Side-chain replacements in a nanobody against a GIY-YIG domain-containing protein

The target was a GIY-YIG domain-containing protein from bacterial candidate phyla.

Target sequence: MYYVYILFSKKDGNLYIGYTNDLKRRLREHKSGQSIATRNRLPLLLIHYESYLKWSDAKRREKFLKGGKGRAEFKIQLQDILRELGYKHL

Starting nanobody, numbered sequentially rather than by an antibody scheme: QVQLVESGGGLVQPGGSLRLSCAASGFLFSVYEMNWVRQPPGKGLEWVSDIMPIIDDKTYADSVEGRFTIIRDNDKKMVYLQMTSLKTEDTAVYYCARGAFRGAPYGSTGGLDYEGQGTQVTVSS

Predicted structure:
């Protein structure tokens, strides 16, 4: 299985979108501050993940969500959680 | 407002079992890590277990692994600690606490949100 996931930073009110083939291990790395990409953005909350059988489908999804159309999509898809958490780009 | 209410403690014999409950309200329960932390008599806080939101990823202190199980129910906004093979050294007040990814060392009790009074577990012959 291949995963695309979204973390919310309580520090900066913004999102991190990641990709992994081992979701539990990767989340543990973020949790403990071992990820260079997110260690300066702690604390973080996991708000969404998706799973795919093919890595290429997961990778395509990650690229889409990082772009403008993908961001517009997840603002609608996740609007209730993003509003409750105070996501600054709503 | 954030509320955490622990219950289910009591007096048990060594080798016995208990299930602790933590009722949560006033926050979006499903996106937070939940923790069990205990305070033995005359000692400081000891981290017991955590459970990640959304995914089934659980960790335990070495002293309780294989004997305790943390369970969450997002629909009921409940966290449980199923305790088995209880020992006298498990005697403590047990607290549930709300967490997040915070960069703290594994097994840290600092930086968690404690709101409840705890529930007493006493293991004695």
């Amino acid at each position: 299985m291949y995963y695309v996931y979204i973390l919310f930073s309580k520090k900066d009110g913004n999102l991190y979108i990641g990709y992994t083939n081992d979701l539990k291990r990767r989340l543990r790395e973020h949790k403990s501050g071992q990820s260079i990409a997110t260690r300066n953005r702690l604390p973080l909350l996991l708000i969404h993940y998706e799973s795919y059988l093919k890595w290429s489908d997961a990778k395509r999804r990650e690229k889409f969500l990082k772009g403008g159309k993908g961001r517009a999509e997840f603002k609608i898809q996740l609007q209730d959680i993003l509003r409750e958490l105070g996501y600054k780009h709503l | 407002q954030v509320q955490l209410v622990e219950s289910g403690g009591g007096l048990v014999q060594p080798g016995g079992s208990l299930r602790l409950s933590c009722a949560a309200s006033g926050f979006l329960f499903s996106v937070y890590e939940m923790n069990w932390v205990r305070q033995p008599p005359g000692k400081g806080l000891e981290w017991v277990s955590d459970i990640m939101p959304i995914i089934d990823d659980k960790t335990y202190a070495d002293s309780v692994e294989g004997r305790f199980t943390i369970i969450r129910d997002n629909d009921k906004k409940m966290v449980y600690l199923q305790m088995t093979s209880l020992k006298t050294e498990d005697t403590a007040v047990y607290y549930c606490a709300r967490g997040a990814f915070r960069g703290a060392p594994y097994g840290s009790t600092g930086g968690l949100d404690y709101e409840g009074q705890g529930t007493q577990v006493t293991v004695s012959s």

Every structure and every statement about binding here came from computation, not from experiment.

The first candidate, Leu28→Gln + Phe101→Met, was predicted to bind far more weakly than the starting nanobody, which remained the template, the best design so far. In the template, binder Leu28 lay against the target's helical residues Ile81 and Glu84. Binder Phe101 nestled among target Leu27, His30, Lys31 and Leu44, and its backbone hydrogen-bonded to that of Leu44. The candidate could not be placed reliably on the target. Lost hydrophobic packing was a likely cause, but either replacement could have been responsible.

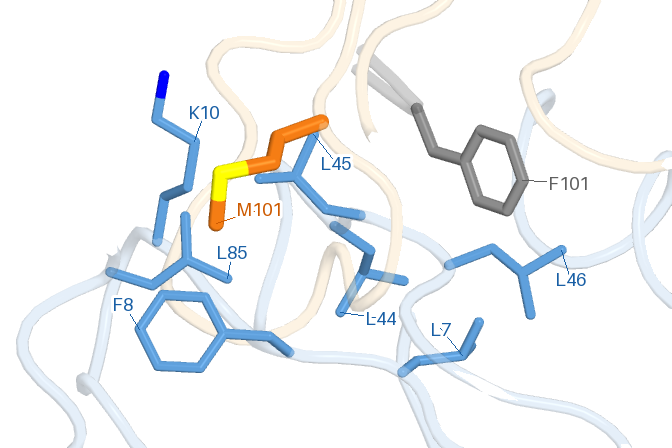
Phe101→Met is overlaid on the template's pose near target Leu7, Leu44 and Leu46, with the old side chain gray, the new one orange and target residues blue. In every panel, a dashed line is a polar contact in that particular model; the text follows the consensus of the predictions, so the two can differ.

Arg102→Ile gave a large predicted loss. The binder's arginine had only grazed target Lys31, Leu42 and Pro43, yet with isoleucine no dependable binding arrangement emerged. Such light contacts did not explain the result, although a β-branched, hydrophobic residue might have disturbed the loop carrying binder Phe101.

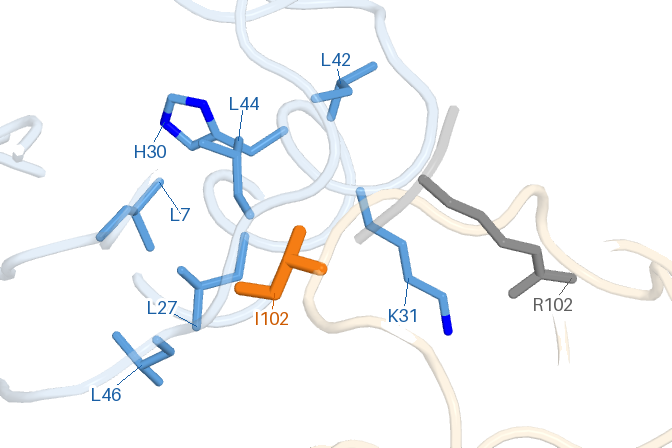
Arg102→Ile is overlaid on the template's pose near target Lys31, Leu42 and Leu44.

With Leu28→Lys, predicted binding was much weaker, and the nanobody's placement was uncertain. Lysine might in principle have paired with target Glu84, but it also put a charge where leucine had covered target Ile81. This single replacement suggested that the patch favored nonpolar contact over a possible salt bridge.

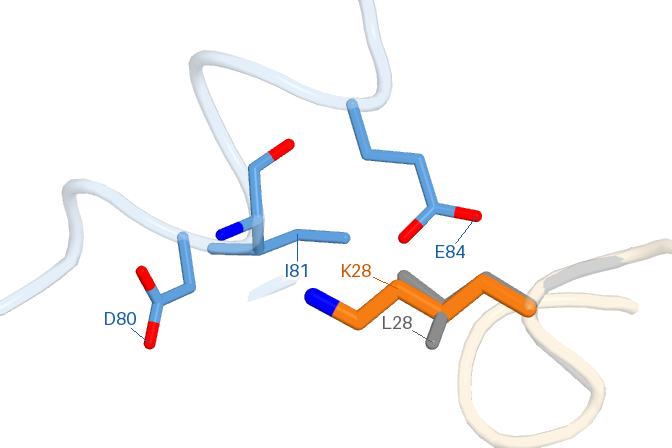
Leu28→Lys is overlaid on the template's pose beside target Asp80, Ile81 and Glu84.

Pro53→Ala + Ile54→Leu came out far ahead in the prediction and became the template. Binder Ile54 had rested on the target strand at Leu46, Ile47 and Tyr49; leucine kept that footing and also reached His48. Binder Pro53 had brushed target Leu46, whereas alanine made no lasting contact. Elsewhere, binder Phe101 gained packing against target Leu7. Leucine, which branches farther from the backbone, may have fitted the strand better, or removing proline may have let the loop settle. Their contributions could not be separated.

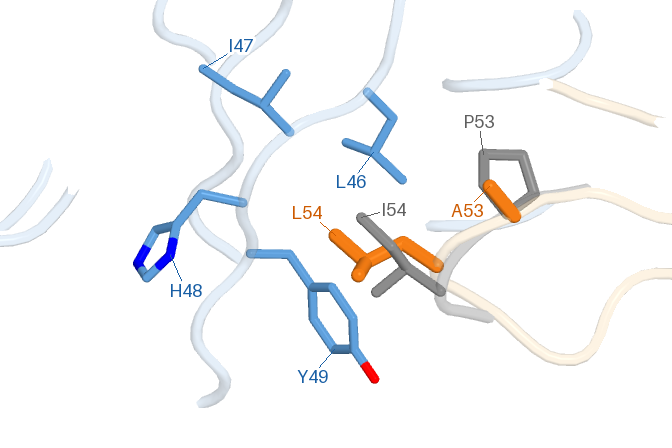
Pro53→Ala + Ile54→Leu is shown with target Leu46, Ile47, His48 and Tyr49.

Arg102→Ser produced a predicted gain and was carried forward. Like arginine, serine only skimmed target Lys31, Leu42 and Pro43, so the contacts offered no clear explanation. A small polar residue may have suited the loop while removing positive charge near target Lys31. Charge removal alone was evidently insufficient, since isoleucine had done that too.

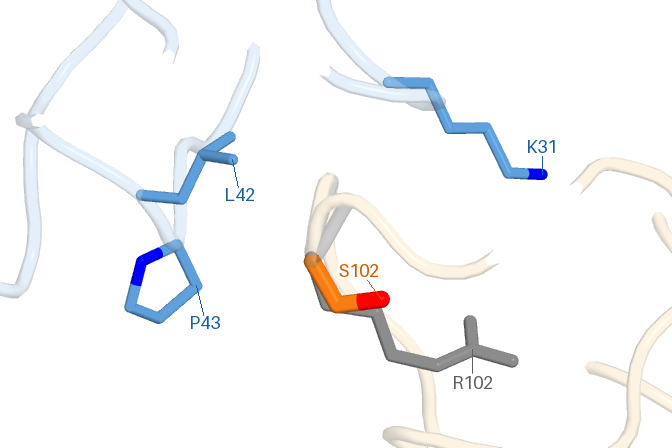
Arg102→Ser is shown beside target Lys31, Leu42 and Pro43.

The candidate carrying Ala100→Glu was predicted to bind more tightly and became the next template. Alanine had made only faint contact with target Pro43, Leu44 and Leu45. The longer, negatively charged glutamate formed a salt bridge with Lys10 in a target loop and leaned on Pro43. Because binder Arg98 also lay close to that lysine, the new carboxylate may have offset an unfavorable meeting of positive charges.

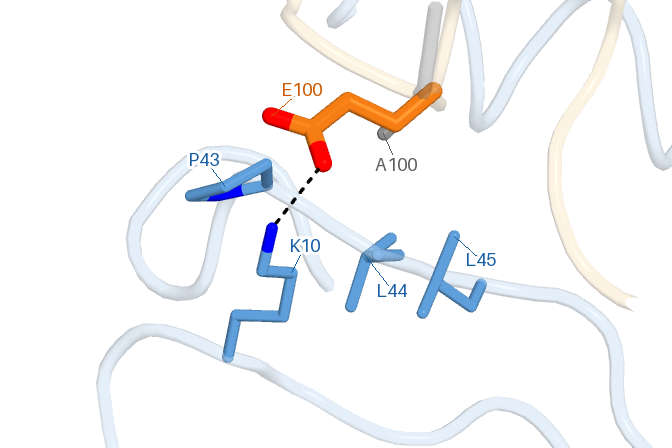
Ala100→Glu is shown with target Lys10, Pro43, Leu44 and Leu45.

Phe101→Leu was far inferior by the score. The binder's aromatic ring had spanned target Leu27, His30 and Lys31 on a helix and Leu7 and Leu44 on strands. With leucine, the model found no convincing docking position. Hydrophobic character alone appeared inadequate at this site, which probably needed the ring's size and flat shape.

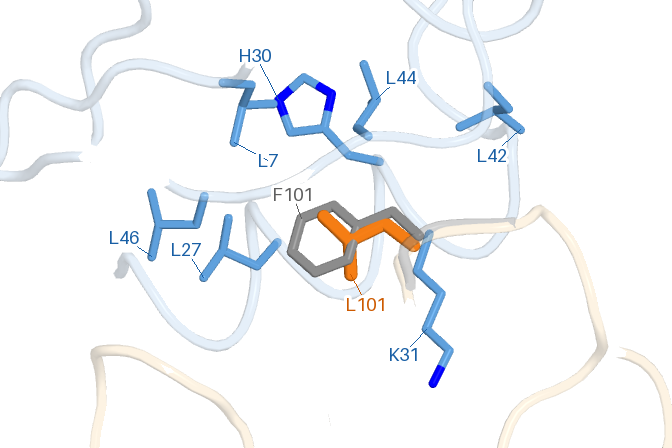
Phe101→Leu is shown among target Leu7, Leu27, His30, Lys31 and Leu44.

Gly110→Asp left predicted binding essentially unchanged, and the template kept its glycine. Neither residue made persistent contact with the target, so the added charge presumably had little to attract or repel there.

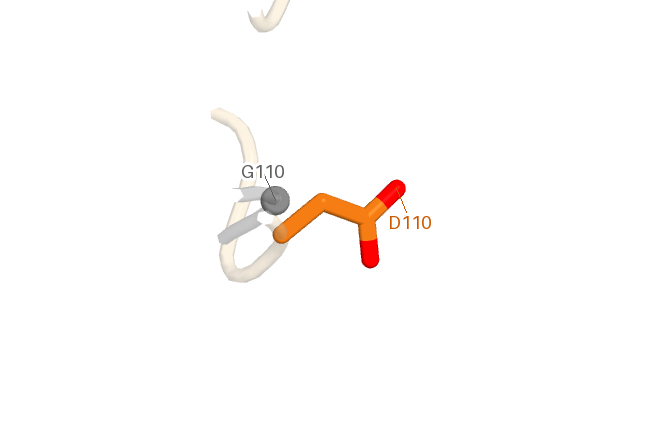
Gly110→Asp is shown with no target residue near enough to be drawn.

Leu28→Asn + Tyr32→Leu fell far behind in the prediction. In the template, binder Leu28 packed against target Ile81 and Glu84, while binder Tyr32 lay on target Leu45 and hydrogen-bonded to Lys10. Asparagine offered less nonpolar surface, and leucine lacked tyrosine's ring and hydroxyl. No trustworthy complex was obtained, and the loss could not be assigned to either replacement.

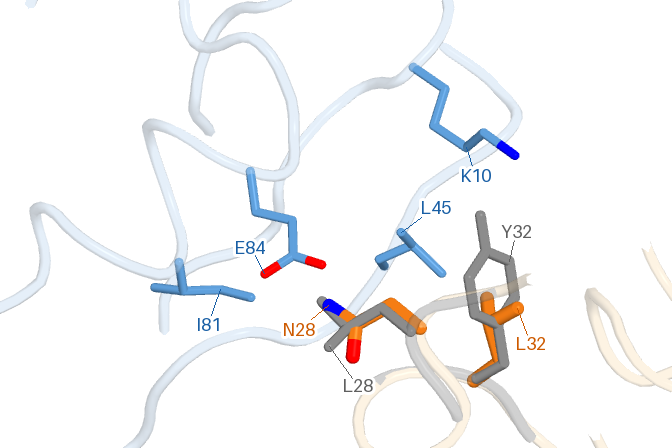
Leu28→Asn + Tyr32→Leu is overlaid on the template's pose near target Lys10, Leu45, Ile81 and Glu84.

Met52→Val brought a predicted loss. The binder's long, flexible methionine had reached Leu27 on the target helix, whereas valine made no steady contact. The shorter side chain probably could not cross the gap.

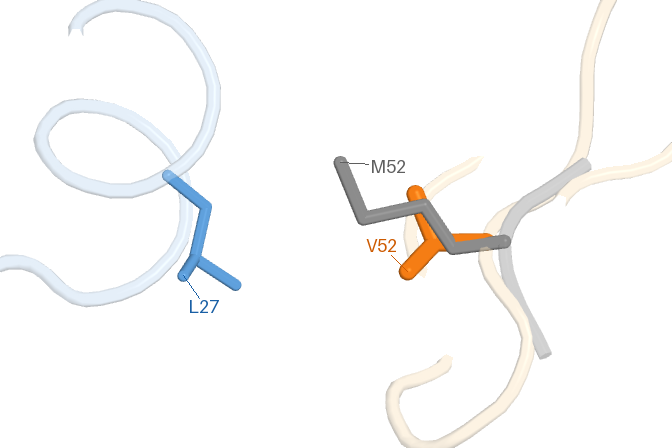
Met52→Val is shown with target Leu27.

Predicted binding was much weaker after Gly103→Ile. The binder's glycine had formed a main-chain hydrogen bond with the backbone of target Lys31, and the isoleucine candidate had no well-defined bound position. Glycine permits close approaches and unusual backbone angles, either of which a bulky side chain could have prevented.

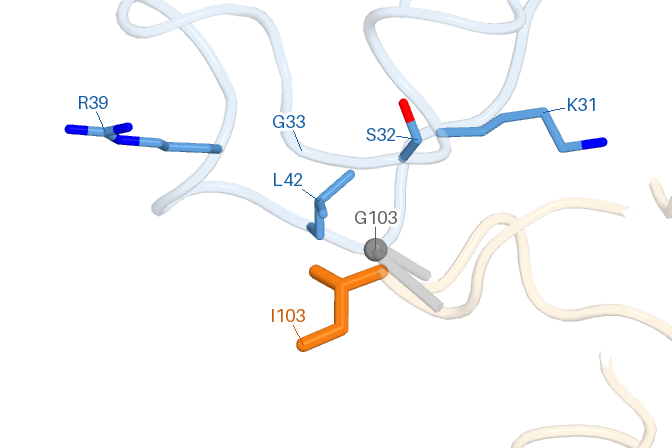
Gly103→Ile is shown near target Lys31, Ser32, Gly33, Arg39 and Leu42.

Leu54→Trp caused a large predicted loss. Tryptophan retained leucine's contacts with target Leu46, Ile47, His48 and Tyr49, and even added a hydrogen bond to the Leu46 backbone. However, neighboring binder Ile55 lost target Leu27 and touched Leu46 instead. The large indole may have pushed the loop away from the helix, an example of how an added bond can accompany a poorer overall fit.

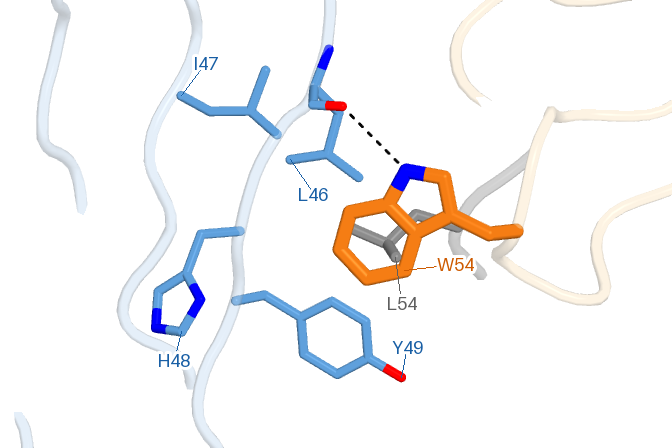
Leu54→Trp is shown against target Leu46, Ile47, His48 and Tyr49.

Leu28→Tyr + Tyr106→Pro was superior by the score, and both replacements entered the template. Binder Tyr28 covered target Ile81 and Glu84 as leucine had, consistent with a preference for ample nonpolar surface. Binder Tyr106 had only brushed target Arg28 and Ser32, whereas proline sat against Ser32. Target Arg28 also gained a salt bridge with binder Asp50 and packing from binder Met52. The compact, rigid proline may have allowed a closer approach to the helix, but neither replacement was tested alone.

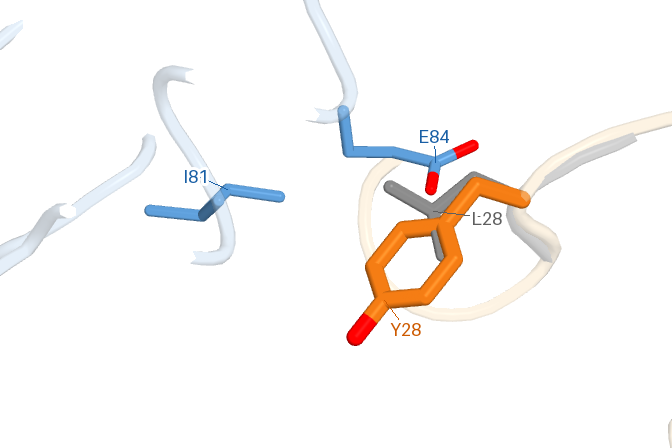
Leu28→Tyr is shown beside target Ile81 and Glu84.

Asp56→Leu + Phe101→Gln was predicted to bind far more weakly. Binder Asp56 had made a backbone hydrogen bond to target Lys24, and binder Phe101 had filled the largely hydrophobic site between helix and strands. The candidate could not be positioned with confidence. A polar amide seemed a poor substitute for the ring, though removing an acid near Lys24 might also have contributed.

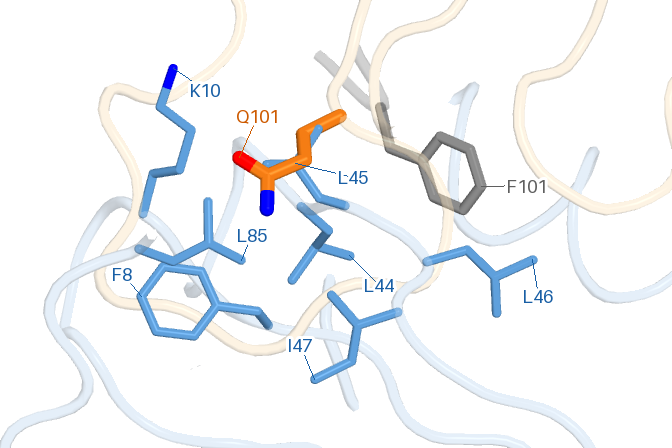
Phe101→Gln is overlaid on the template's pose near target Phe8, Lys10, Leu44 and Leu46.

For Tyr28→Ile + Phe101→Leu, the prediction was a large loss. Binder Ile28 still touched target Ile81 and Glu84 and additionally reached Leu85. Binder Leu101 kept the backbone hydrogen bond with target Leu44 and packed against Lys31 and Leu44, but no longer met Leu7, Leu27 or His30. Binder Val31 also parted from target Leu45, and binder Leu54 from target His48. Given its earlier effect, Phe101→Leu could have accounted for the loss, leaving the effect of Ile28 unresolved.

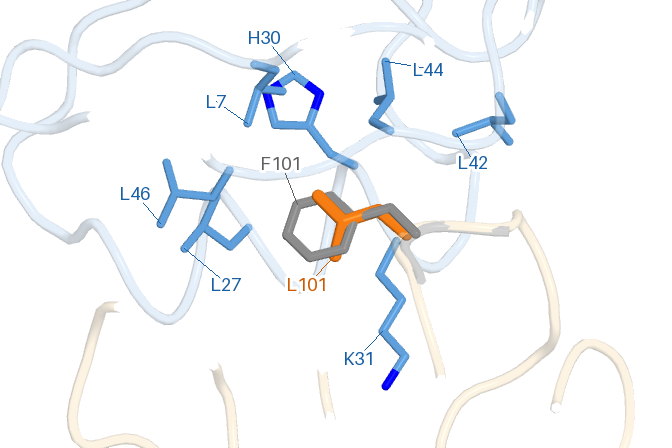
Phe101→Leu is shown with target Leu7, Leu27, His30, Lys31 and Leu44.

Phe101→Leu alone, made on the same template, also came out far behind in the prediction. Leucine again held target Lys31 and Leu44, including the backbone bond, while losing Leu7, Leu27 and His30. Binder Glu100 gained packing with target Lys10 and Leu45, but binder Val31 lost target Leu45 and binder Pro106 lost target Ser32. Removing the ring was thus sufficient for a large predicted loss, probably because the site was left partly empty.

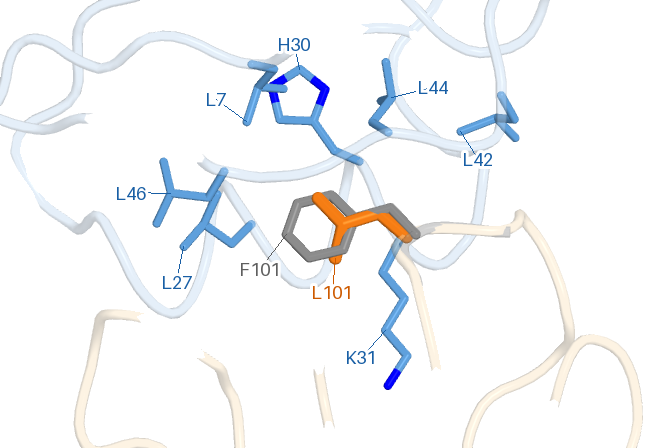
Phe101→Leu is shown amid target Leu7, Leu27, His30, Lys31, Leu42 and Leu44.

Thr59→Tyr was inferior by the score. The binder's threonine had scarcely reached target Arg28, while tyrosine packed against it, so the contacts alone did not explain the loss. One possibility was that the ring crowded an arginine already engaged by binder Asp50 and Asp57.

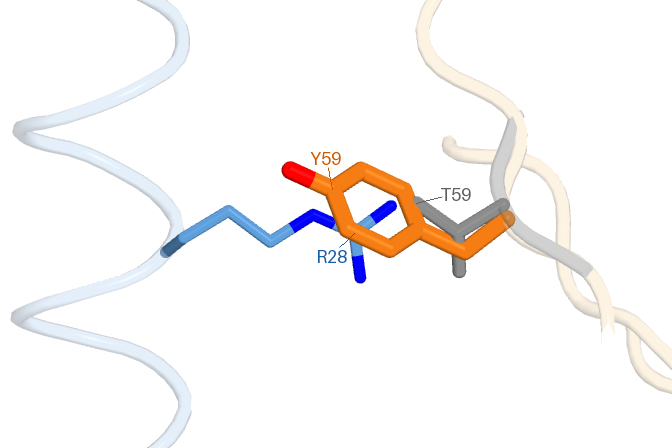
Thr59→Tyr is shown beside target Arg28.

With Val31→Ile + Gly103→Arg, predicted binding was far weaker. Binder residue 31 shifted its contact from target Leu45 to Ile81 and Leu85. Binder Arg103 gave up glycine's backbone bond with target Lys31, instead bonding to the Arg39 backbone and lying against Leu42. Binder Tyr32 lost its hydrogen bond to target Lys10, and binder Leu54 and Phe101 lost target His48 and Leu7, respectively. These scattered changes suggested a shifted interface. That fitted the earlier sign that position 103 had little room, although Ile31 could have shared responsibility.

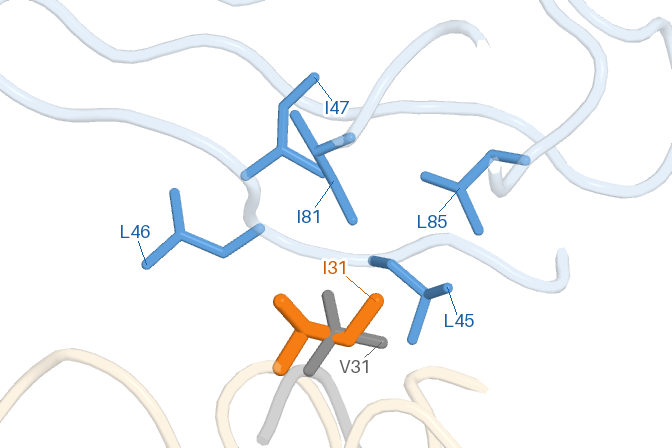
Val31→Ile is shown with target Leu45, Ile81 and Leu85.

The best design overall carried Leu28→Tyr + Pro53→Ala + Ile54→Leu + Ala100→Glu + Arg102→Ser + Tyr106→Pro. It was predicted to bind far more tightly than the starting nanobody, and its interface was modelled with confidence.

Its sequence was: QVQLVESGGGLVQPGGSLRLSCAASGFYFSVYEMNWVRQPPGKGLEWVSDIMALIDDKTYADSVEGRFTIIRDNDKKMVYLQMTSLKTEDTAVYYCARGEFSGAPPGSTGGLDYEGQGTQVTVSS

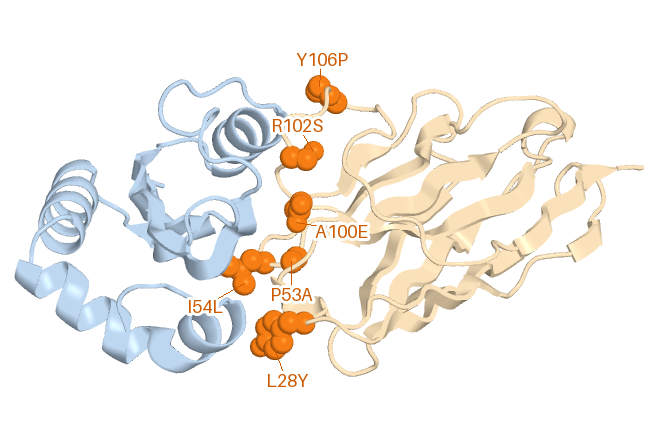
The whole complex is shown with the target pale blue, the binder pale orange and side chains that differ from the start as orange spheres.

Taken together, the predictions favored a closely fitted hydrophobic center. Binder Phe101 had the clearest support, with its ring among target Leu7, Leu27, His30, Lys31 and Leu44. Binder Leu54, introduced alongside Ala53, covered the target strand from Leu46 to Tyr49, while binder Met52 and Ile55 reached target Leu27. At binder position 28, leucine or tyrosine supplied nonpolar surface for target Ile81 and Glu84, and binder Val31 and Tyr32 covered target Leu45.

Around this center, the predictions favored acids facing the target's basic residues. Binder Glu100 paired with target Lys10 and was supported by a single replacement. Binder Glu33, Asp50 and Asp57 formed salt bridges around target Arg28 and Lys31, though they were never varied. Small residues suited the binder loop after Phe101: serine at 102, glycine at 103 with its backbone bond to target Lys31, and possibly proline at 106.

The predictions disfavored replacing the ring at binder position 101, putting lysine at 28, shortening 52 to valine, placing isoleucine at 102 or 103, and adding large rings at 54 or 59. Extra contact did not by itself bring a predicted gain; the favored side chains appeared to be those whose size, shape and charge matched the nearby target surface.